# Designing a minibinder for an Enterococcaceae DNA-binding protein

The target is a DNA-binding protein from Enterococcaceae, or possibly one domain of it.

Target sequence: MKLTKDEDLETEWTNKKGLMKRYEHLNINTLSHWLMEMRRSKDFRKYVINPTPKLVWININGFHEFLKYKQRTNYR

Starting binder, 84 residues: SNPFETEEEALERLRSTVIDDIEGMFLLLDIFGITSPDGIITRNSLEQLKKNIERDGIKNIDKKKKEAYKLGDVVEALIEKKRQ

The predicted pose of the binder on its target:
């Protein structure tokens, strides 16, 4: 297995299908909820660009940082 | 929704949202480096729509939202074409 460094992905943006391909077992319902949570957050809203229901693009590094944040807060 | 919000206040909120949506489309075109002739035409259409909204206020904002969504479909297609 080869690990991709965060800095290799720091400017890359993808859509919802791309995220579900990258994160095995991430389903559309969970992803949609997390994206809504990111849009509500001062820290994470910049990583989601969603001008129409069909035009949704997510910063890959930003999403990874959101997952690390969720993991940290869920165990406290 | 605010139960005390007037229809005019609701339309002004919608107008602000449509402008924000247009700005998001410009940002996506910049992020993906869309500089093709079709991309230039699309930027010009977005700019004209934004100017029309600024000129017209809430007048016909529902129709301008529909125009913005059609341009959003074009933006999505341009991004997908660029990624191939």
């Amino acid at each position: 297995m080869k690990l991709t460094k965060d800095e290799d992905l720091e400017t890359e943006w993808t859509n919802k299908k791309g995220l579900m391909k990258r994160y095995e077992h991430l389903n559309i319902n969970t992803l949609s909820h997390w994206l809504m949570e990111m849009r509500r957050s001062k820290d994470f809203r910049k990583y989601v660009i969603n001008p129409t229901p069909k035009l949704v693009w997510i910063n890959i590094n930003g999403f990874h940082e959101f997952l690390k944040y969720k993991q940290r807060t869920n165990y406290r | 929704s605010n139960p005390f919000e007037t229809e005019e206040e609701a339309l002004e909120r919608l107008r602000s949202t449509v402008i924000d949506d247009i700005e998001g489309m410009f940002l996506l075109l910049d992020i993906f480096g869309i500089t093709s002739p079709d991309g230039i035409i699309t930027r010009n259409s977005l700019e004209q729509l934004k100017k029309n909204i600024e000129r017209d206020g809430i007048k016909n904002i529902d129709k301008k939202k529909k125009e913005a969504y059609k341009l959003g479909d074009v933006v999505e297609a341009l991004i997908e074409k660029k990624r191939q």

The site lies in the target's loops and comprises Trp13, Thr14, Asn15, Ile49, Pro51, Thr52, Pro53, Lys54, Leu55 and Trp57. The binder meets this largely nonpolar surface with helices 1 and 3. Every structure and binding outcome here is computed, and none has been tested experimentally. Each variant makes replacements in the running best, initially the starting binder.

## D20G, G24A and E80Q

The binder is altered by D20G, G24A and E80Q. Asp20 has no steady target contact, Gly24 grazes the target's Ile49 and Pro51, and Glu80 hydrogen-bonds to the target's Asn15. The predicted grip is greatly loosened, and no reliable pose emerges. Glycine at position 20 may weaken helix 1, but the three effects cannot be separated.

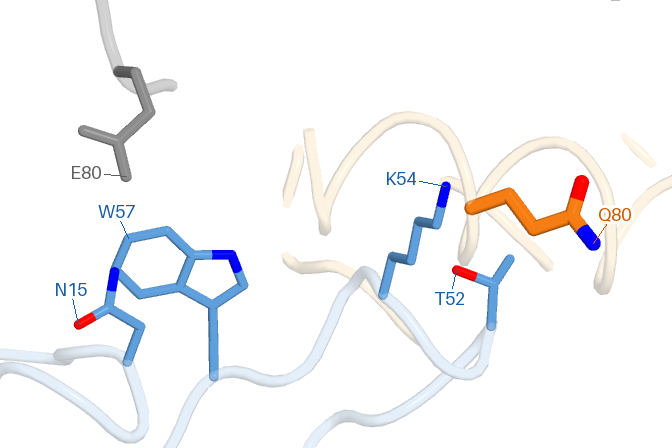
E80Q laid onto the earlier pose near target Asn15 and Trp57, with the old side chain gray, the new one orange and target residues blue. The close-ups each come from a single predicted structure, whose polar contacts are dashed; the text counts only contacts that most of the models share.

## R83Q

R83Q replaces an arginine that rests against the target's Trp57. Set against the running best, this variant's predicted binding is about the same. Gln83 also packs on Trp57, suggesting that the contact needs no positive charge. Arg83 stays.

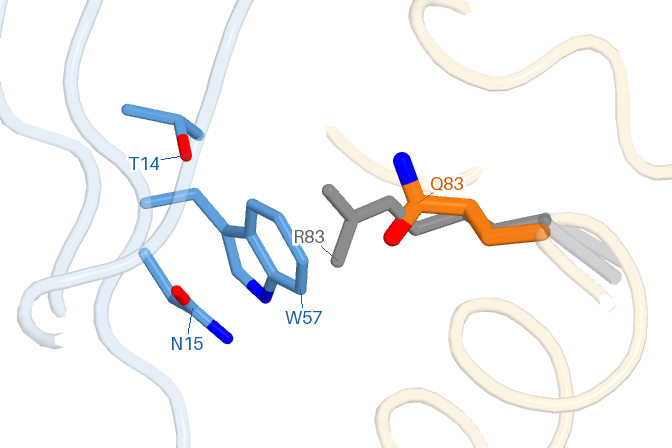
R83Q beside target Thr14, Asn15 and Trp57.

## G24A

G24A alone adds a methyl group where the binder's glycine brushes the target's Ile49 and Pro51. The predicted outcome is a large loss, with no dependable placement of the binder. The contacts do not explain why so small an addition costs so much in this sequence.

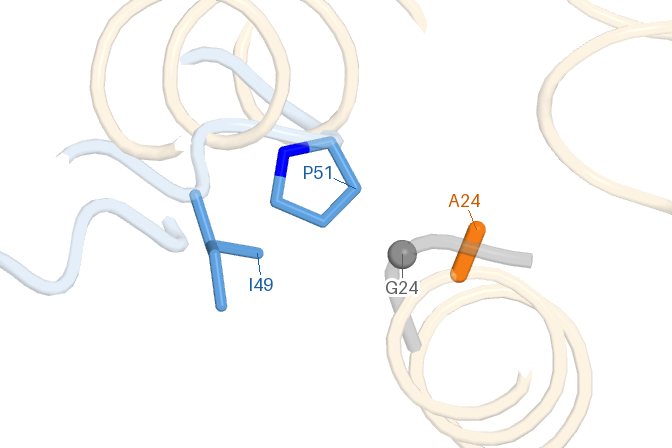
G24A laid onto the earlier pose near target Ile49 and Pro51.

## G24I, F32W and I79M

The binder receives G24I, F32W and I79M. Gly24 lies by the target's Ile49 and Pro51, Phe32 packs on its Trp13 and Trp57, and Ile79 on Trp57. The modeled grip is much weaker, and the pose is uncertain. Bulkier residues at 24 and 32 may crowd the interface, though none of the replacements is isolated.

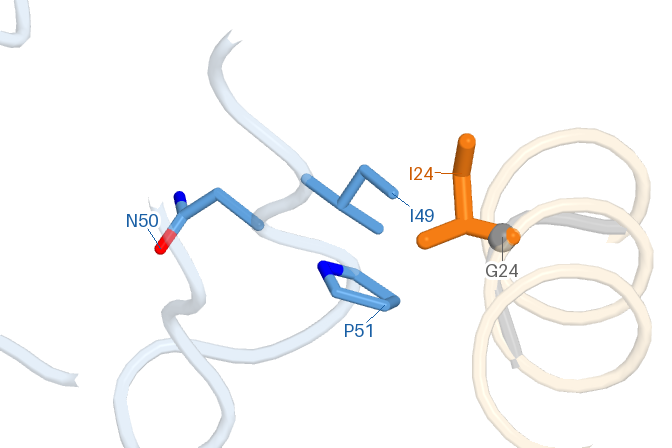
G24I laid onto the earlier pose near target Ile49, Asn50 and Pro51.

## F4D, G24A, D30N and E80Q

This variant combines F4D, G24A, D30N and E80Q. The binder's Phe4 and Asp30 have no steady target contact, Gly24 skims the target's Ile49 and Pro51, and Glu80 hydrogen-bonds to its Asn15. Predicted binding is superior to the running best, and all four replacements are carried forward.

Ala24 now packs on Pro51, a natural pairing of a methyl group with a nonpolar ring. Gln80 loses the hydrogen bond and only grazes Asn15 and Trp57, while Asp4 and Asn30 make no steady contact. Since G24A fares badly alone and alongside D20G and E80Q, its value appears to depend on the surrounding sequence.

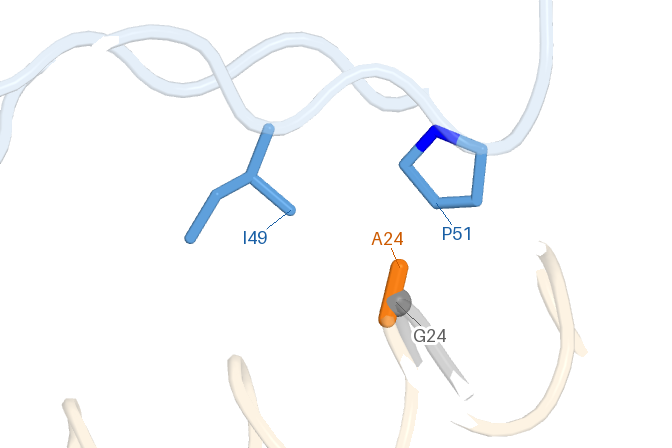
G24A beside target Ile49 and Pro51.

## A24V, L27A, I31S and I79Y

A24V, L27A, I31S and I79Y change binder residues that pack on the target's Pro51, Ile49, Trp13 and Trp57, respectively. Against the new running best, the computed outcome is a heavy loss, without a trustworthy pose. Shrinking residues 27 and 31 probably removes nonpolar cover, while enlarging 24 and 79 may cause crowding.

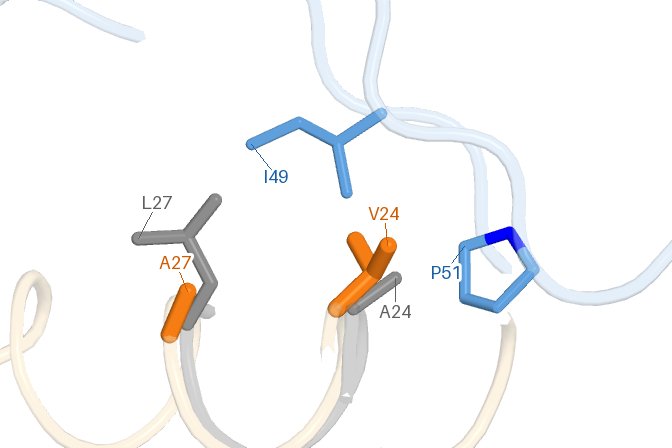
A24V and L27A laid onto the earlier pose near target Ile49 and Pro51.

## V18T

The binder is altered by V18T, at a helix 1 position with no steady target contact. Its predicted grip is sharply loosened, and its placement becomes unclear. Interface contacts offer no explanation, although a hydroxyl replacing a methyl could disturb the binder's own packing.

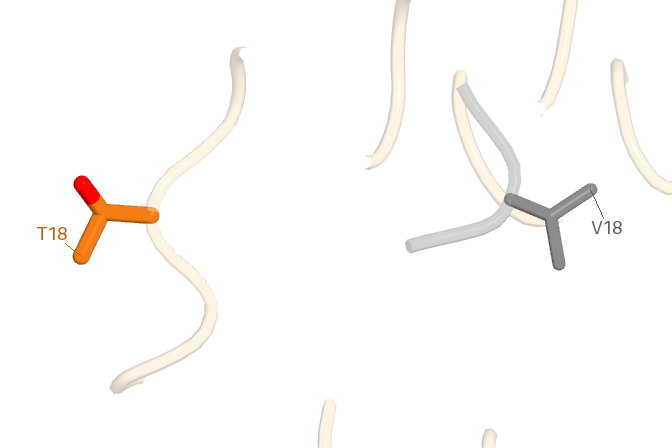
V18T laid onto the earlier pose, with no target residue close enough to draw.

## E76K

E76K reverses the charge of a binder residue that packs on the target's Leu55 and hydrogen-bonds to its Trp57. The variant's predicted binding is far inferior to the running best, and no convincing pose is found. Lysine's side chain cannot accept a hydrogen bond as glutamate's can, and the target's nearby Lys54 may repel it.

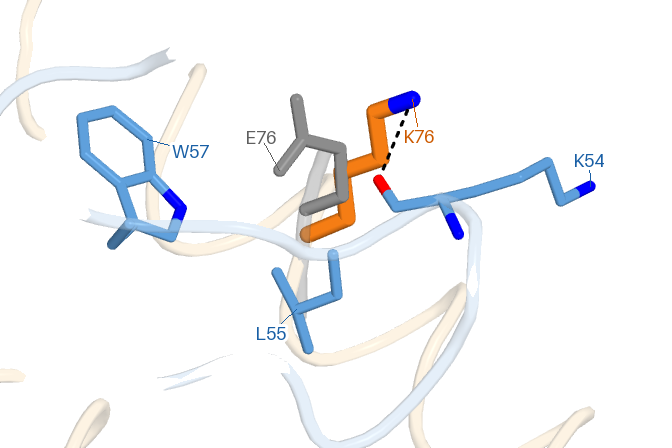
E76K with target Lys54, Leu55 and Trp57.

## M25R, F32I, Y69S and G72W

This variant carries M25R, F32I, Y69S and G72W. Met25 packs on the target's Pro51, Phe32 on both its site tryptophans, and Tyr69 on its Thr52 and Pro53, while Gly72 just reaches Thr52 and Leu55. The predicted outcome is a large loss, with the pose unresolved. Removing two aromatic rings, adding a charge by Pro51 and putting bulk at 72 could each contribute.

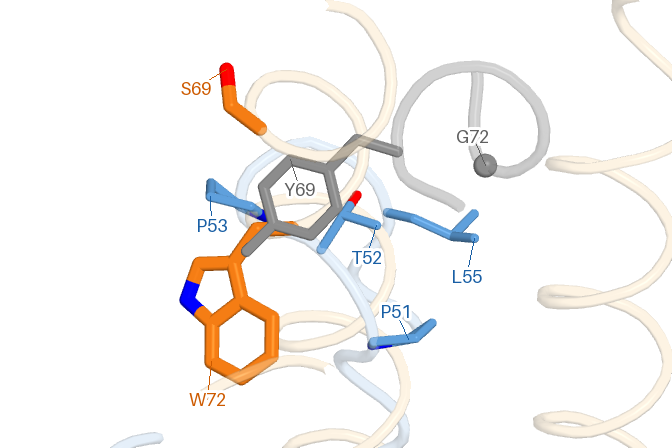
Y69S and G72W laid onto the earlier pose near target Pro51, Thr52, Pro53 and Leu55.

## I41K

The binder is altered by I41K in helix 2, where isoleucine has no steady target contact. Its predicted grip is tightened, and the replacement joins the running best. Lys41 makes no steady contact either, but the binder's Glu76 now packs on the target's Trp57 as well as hydrogen-bonding to it. The benefit is presumably indirect, perhaps a small shift in how the helices sit.

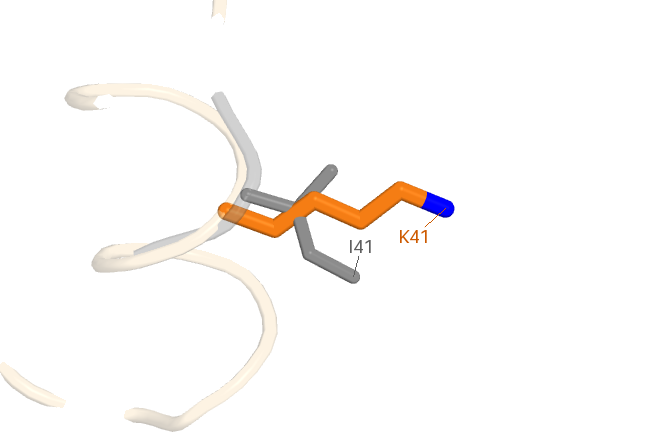
I41K, with no target residue close enough to draw.

## F26L, G33N and K51S

F26L, G33N and K51S fall in the binder's helix 1, a loop and helix 2, and none of the old residues steadily touches the target. Set against the running best, predicted binding is superior, so all three are kept. The new residues also lack steady target contacts, leaving the gain unexplained and the credit unassigned.

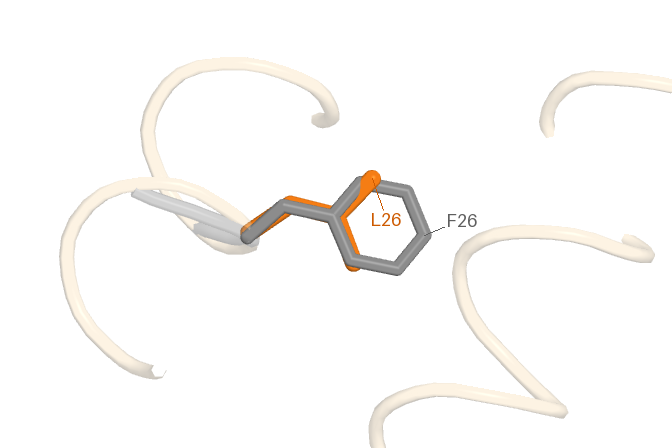
F26L, with no target residue close enough to draw.

## G72K

G72K puts a long, charged side chain where the binder's glycine lightly touches the target's Leu55. The modeled outcome is a steep loss, with no credible pose. Together with the variant containing G72W, this suggests that helix 3 has little room here for a large side chain.

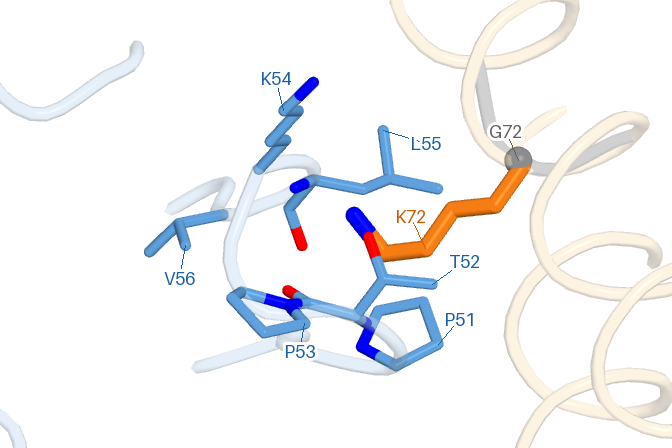
G72K laid onto the earlier pose by the target stretch from Pro51 to Val56.

## L27D, L28M, E76Q and R83E

The binder receives L27D, L28M, E76Q and R83E. Leu27 packs on the target's Ile49, and Leu28 on its Ile49, Pro51, Leu55 and Trp57. Glu76 contacts Leu55 and hydrogen-bonds to Trp57, on which both it and Arg83 pack. The predicted grip is greatly loosened, and the binder cannot be placed reliably. An acid against nonpolar Ile49 is one plausible cause among several.

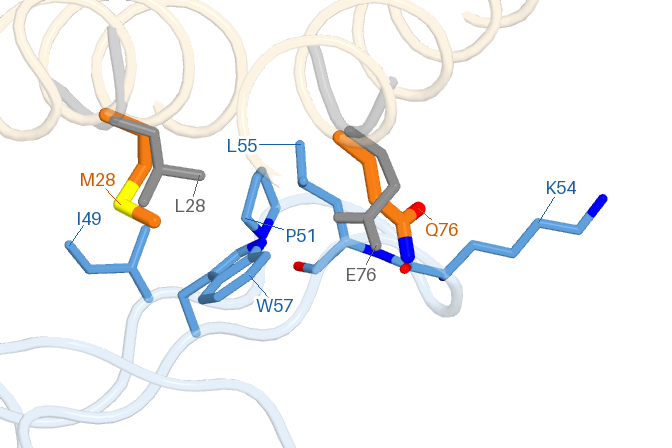
L28M and E76Q laid onto the earlier pose near target Ile49, Pro51, Leu55 and Trp57.

## D21M, E76Q, Q80D and R83E

This variant combines D21M, E76Q, Q80D and R83E. Asp21 packs on the target's Pro51. Glu76, Gln80 and Arg83 all now pack on its Trp57, with Glu76 adding the hydrogen bond and a Leu55 contact. Predicted binding is far inferior to the running best.

Met21 keeps the Pro51 contact, but Gln76 retains only Leu55, Asp80 scarcely reaches Trp57, and Glu83 has no steady contact. The loss likely reflects this combined retreat from Trp57.

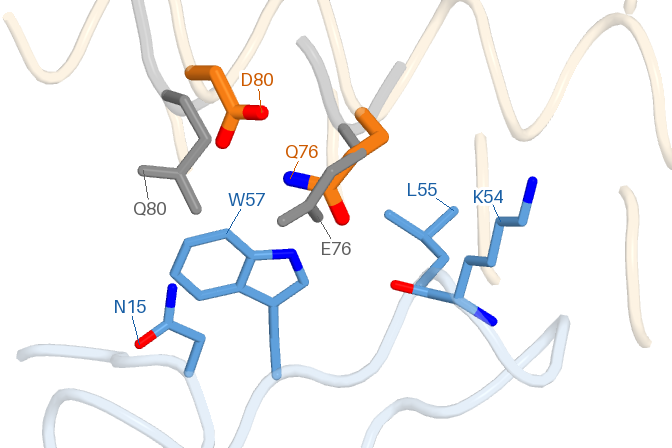
E76Q and Q80D with target Asn15, Lys54, Leu55 and Trp57.

## D21M, F32Y and R83K

D21M, F32Y and R83K replace the binder's aspartate against target Pro51, its phenylalanine against target Trp13 and Trp57, and its arginine against Trp57. The computed outcome is a large loss, and the pose is in doubt. Tyrosine's hydroxyl may sit poorly by the tryptophans, but D21M also appears in the previous losing variant, so the cause remains open.

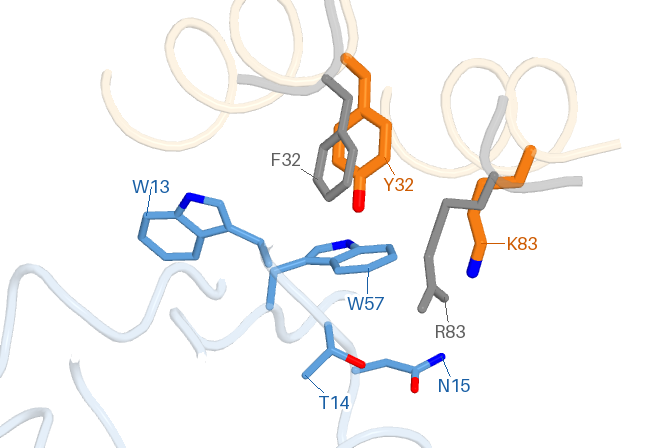
F32Y and R83K with target Trp13, Thr14, Asn15 and Trp57.

## A24S, L27K, L28H and E76W

The binder is altered by A24S, L27K, L28H and E76W. Ala24, Leu27 and Leu28 together cover the target's Ile49 and Pro51, while Leu28 and Glu76 meet its Leu55 and Trp57. The predicted grip is much loosened, with no dependable pose. Polar groups probably suit this nonpolar patch badly, and tryptophan cannot reproduce glutamate's hydrogen bonding.

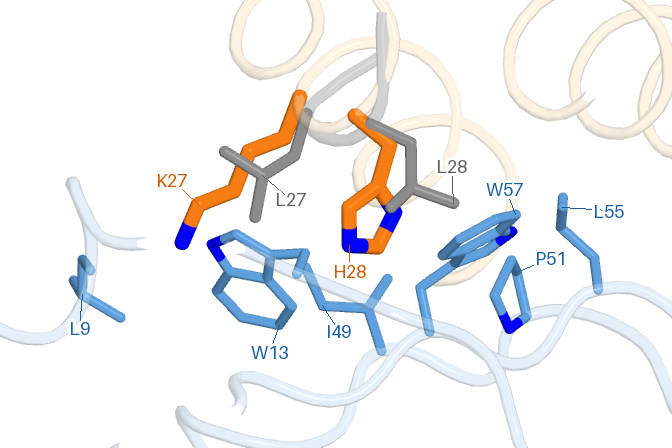
L28H and L27K laid onto the earlier pose near target Trp13, Ile49, Pro51, Leu55 and Trp57.

## The resulting design

The best design overall carries F4D, G24A, F26L, D30N, G33N, I41K, K51S and E80Q. It is predicted to bind far better than the starting binder, and its interface is modeled with confidence.

Final sequence: SNPDETEEEALERLRSTVIDDIEAMLLLLNIFNITSPDGIKTRNSLEQLKSNIERDGIKNIDKKKKEAYKLGDVVEALIQKKRQ

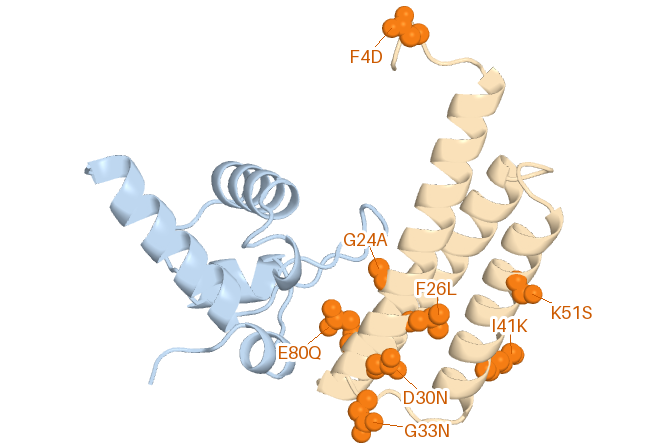
The final complex, with the target pale blue, the binder pale orange and side chains that differ from the start as orange spheres.

## What this target wants

The predictions favor a mostly nonpolar face on the binder's helix 1. Leu28 is central, touching the target's Ile49, Pro51, Leu55 and Trp57. Around it, Leu27 covers Ile49, Ile31 and Phe32 meet Trp13, and Asp21, Met25 and a small Ala24 meet Pro51. Alanine is favored only in combination with other replacements.

On helix 3, the models favor the binder's aromatic Tyr69 against target Thr52 and Pro53, Val75 against Leu55, and glycine at 72. The target's Trp57 is enclosed by Phe32, Ile79, Gln80, Arg83 and the hydrogen-bonding Glu76. Glutamine serves about as well at 83 in the starting binder, and the hydrogen bond to target Asn15 appears dispensable.

The clearest predicted liabilities, each tested alone, are lysine at binder positions 72 or 76 and threonine at 18. Combined replacements also argue, less directly, against bulk at 24, polar residues at 27, 28 and 31, changes to Phe32, and acids at 80 and 83 together with loss of Glu76. Six of the eight retained replacements have no steady target contact, so the predictions favor preserving the contact face while exploring the rest of the binder.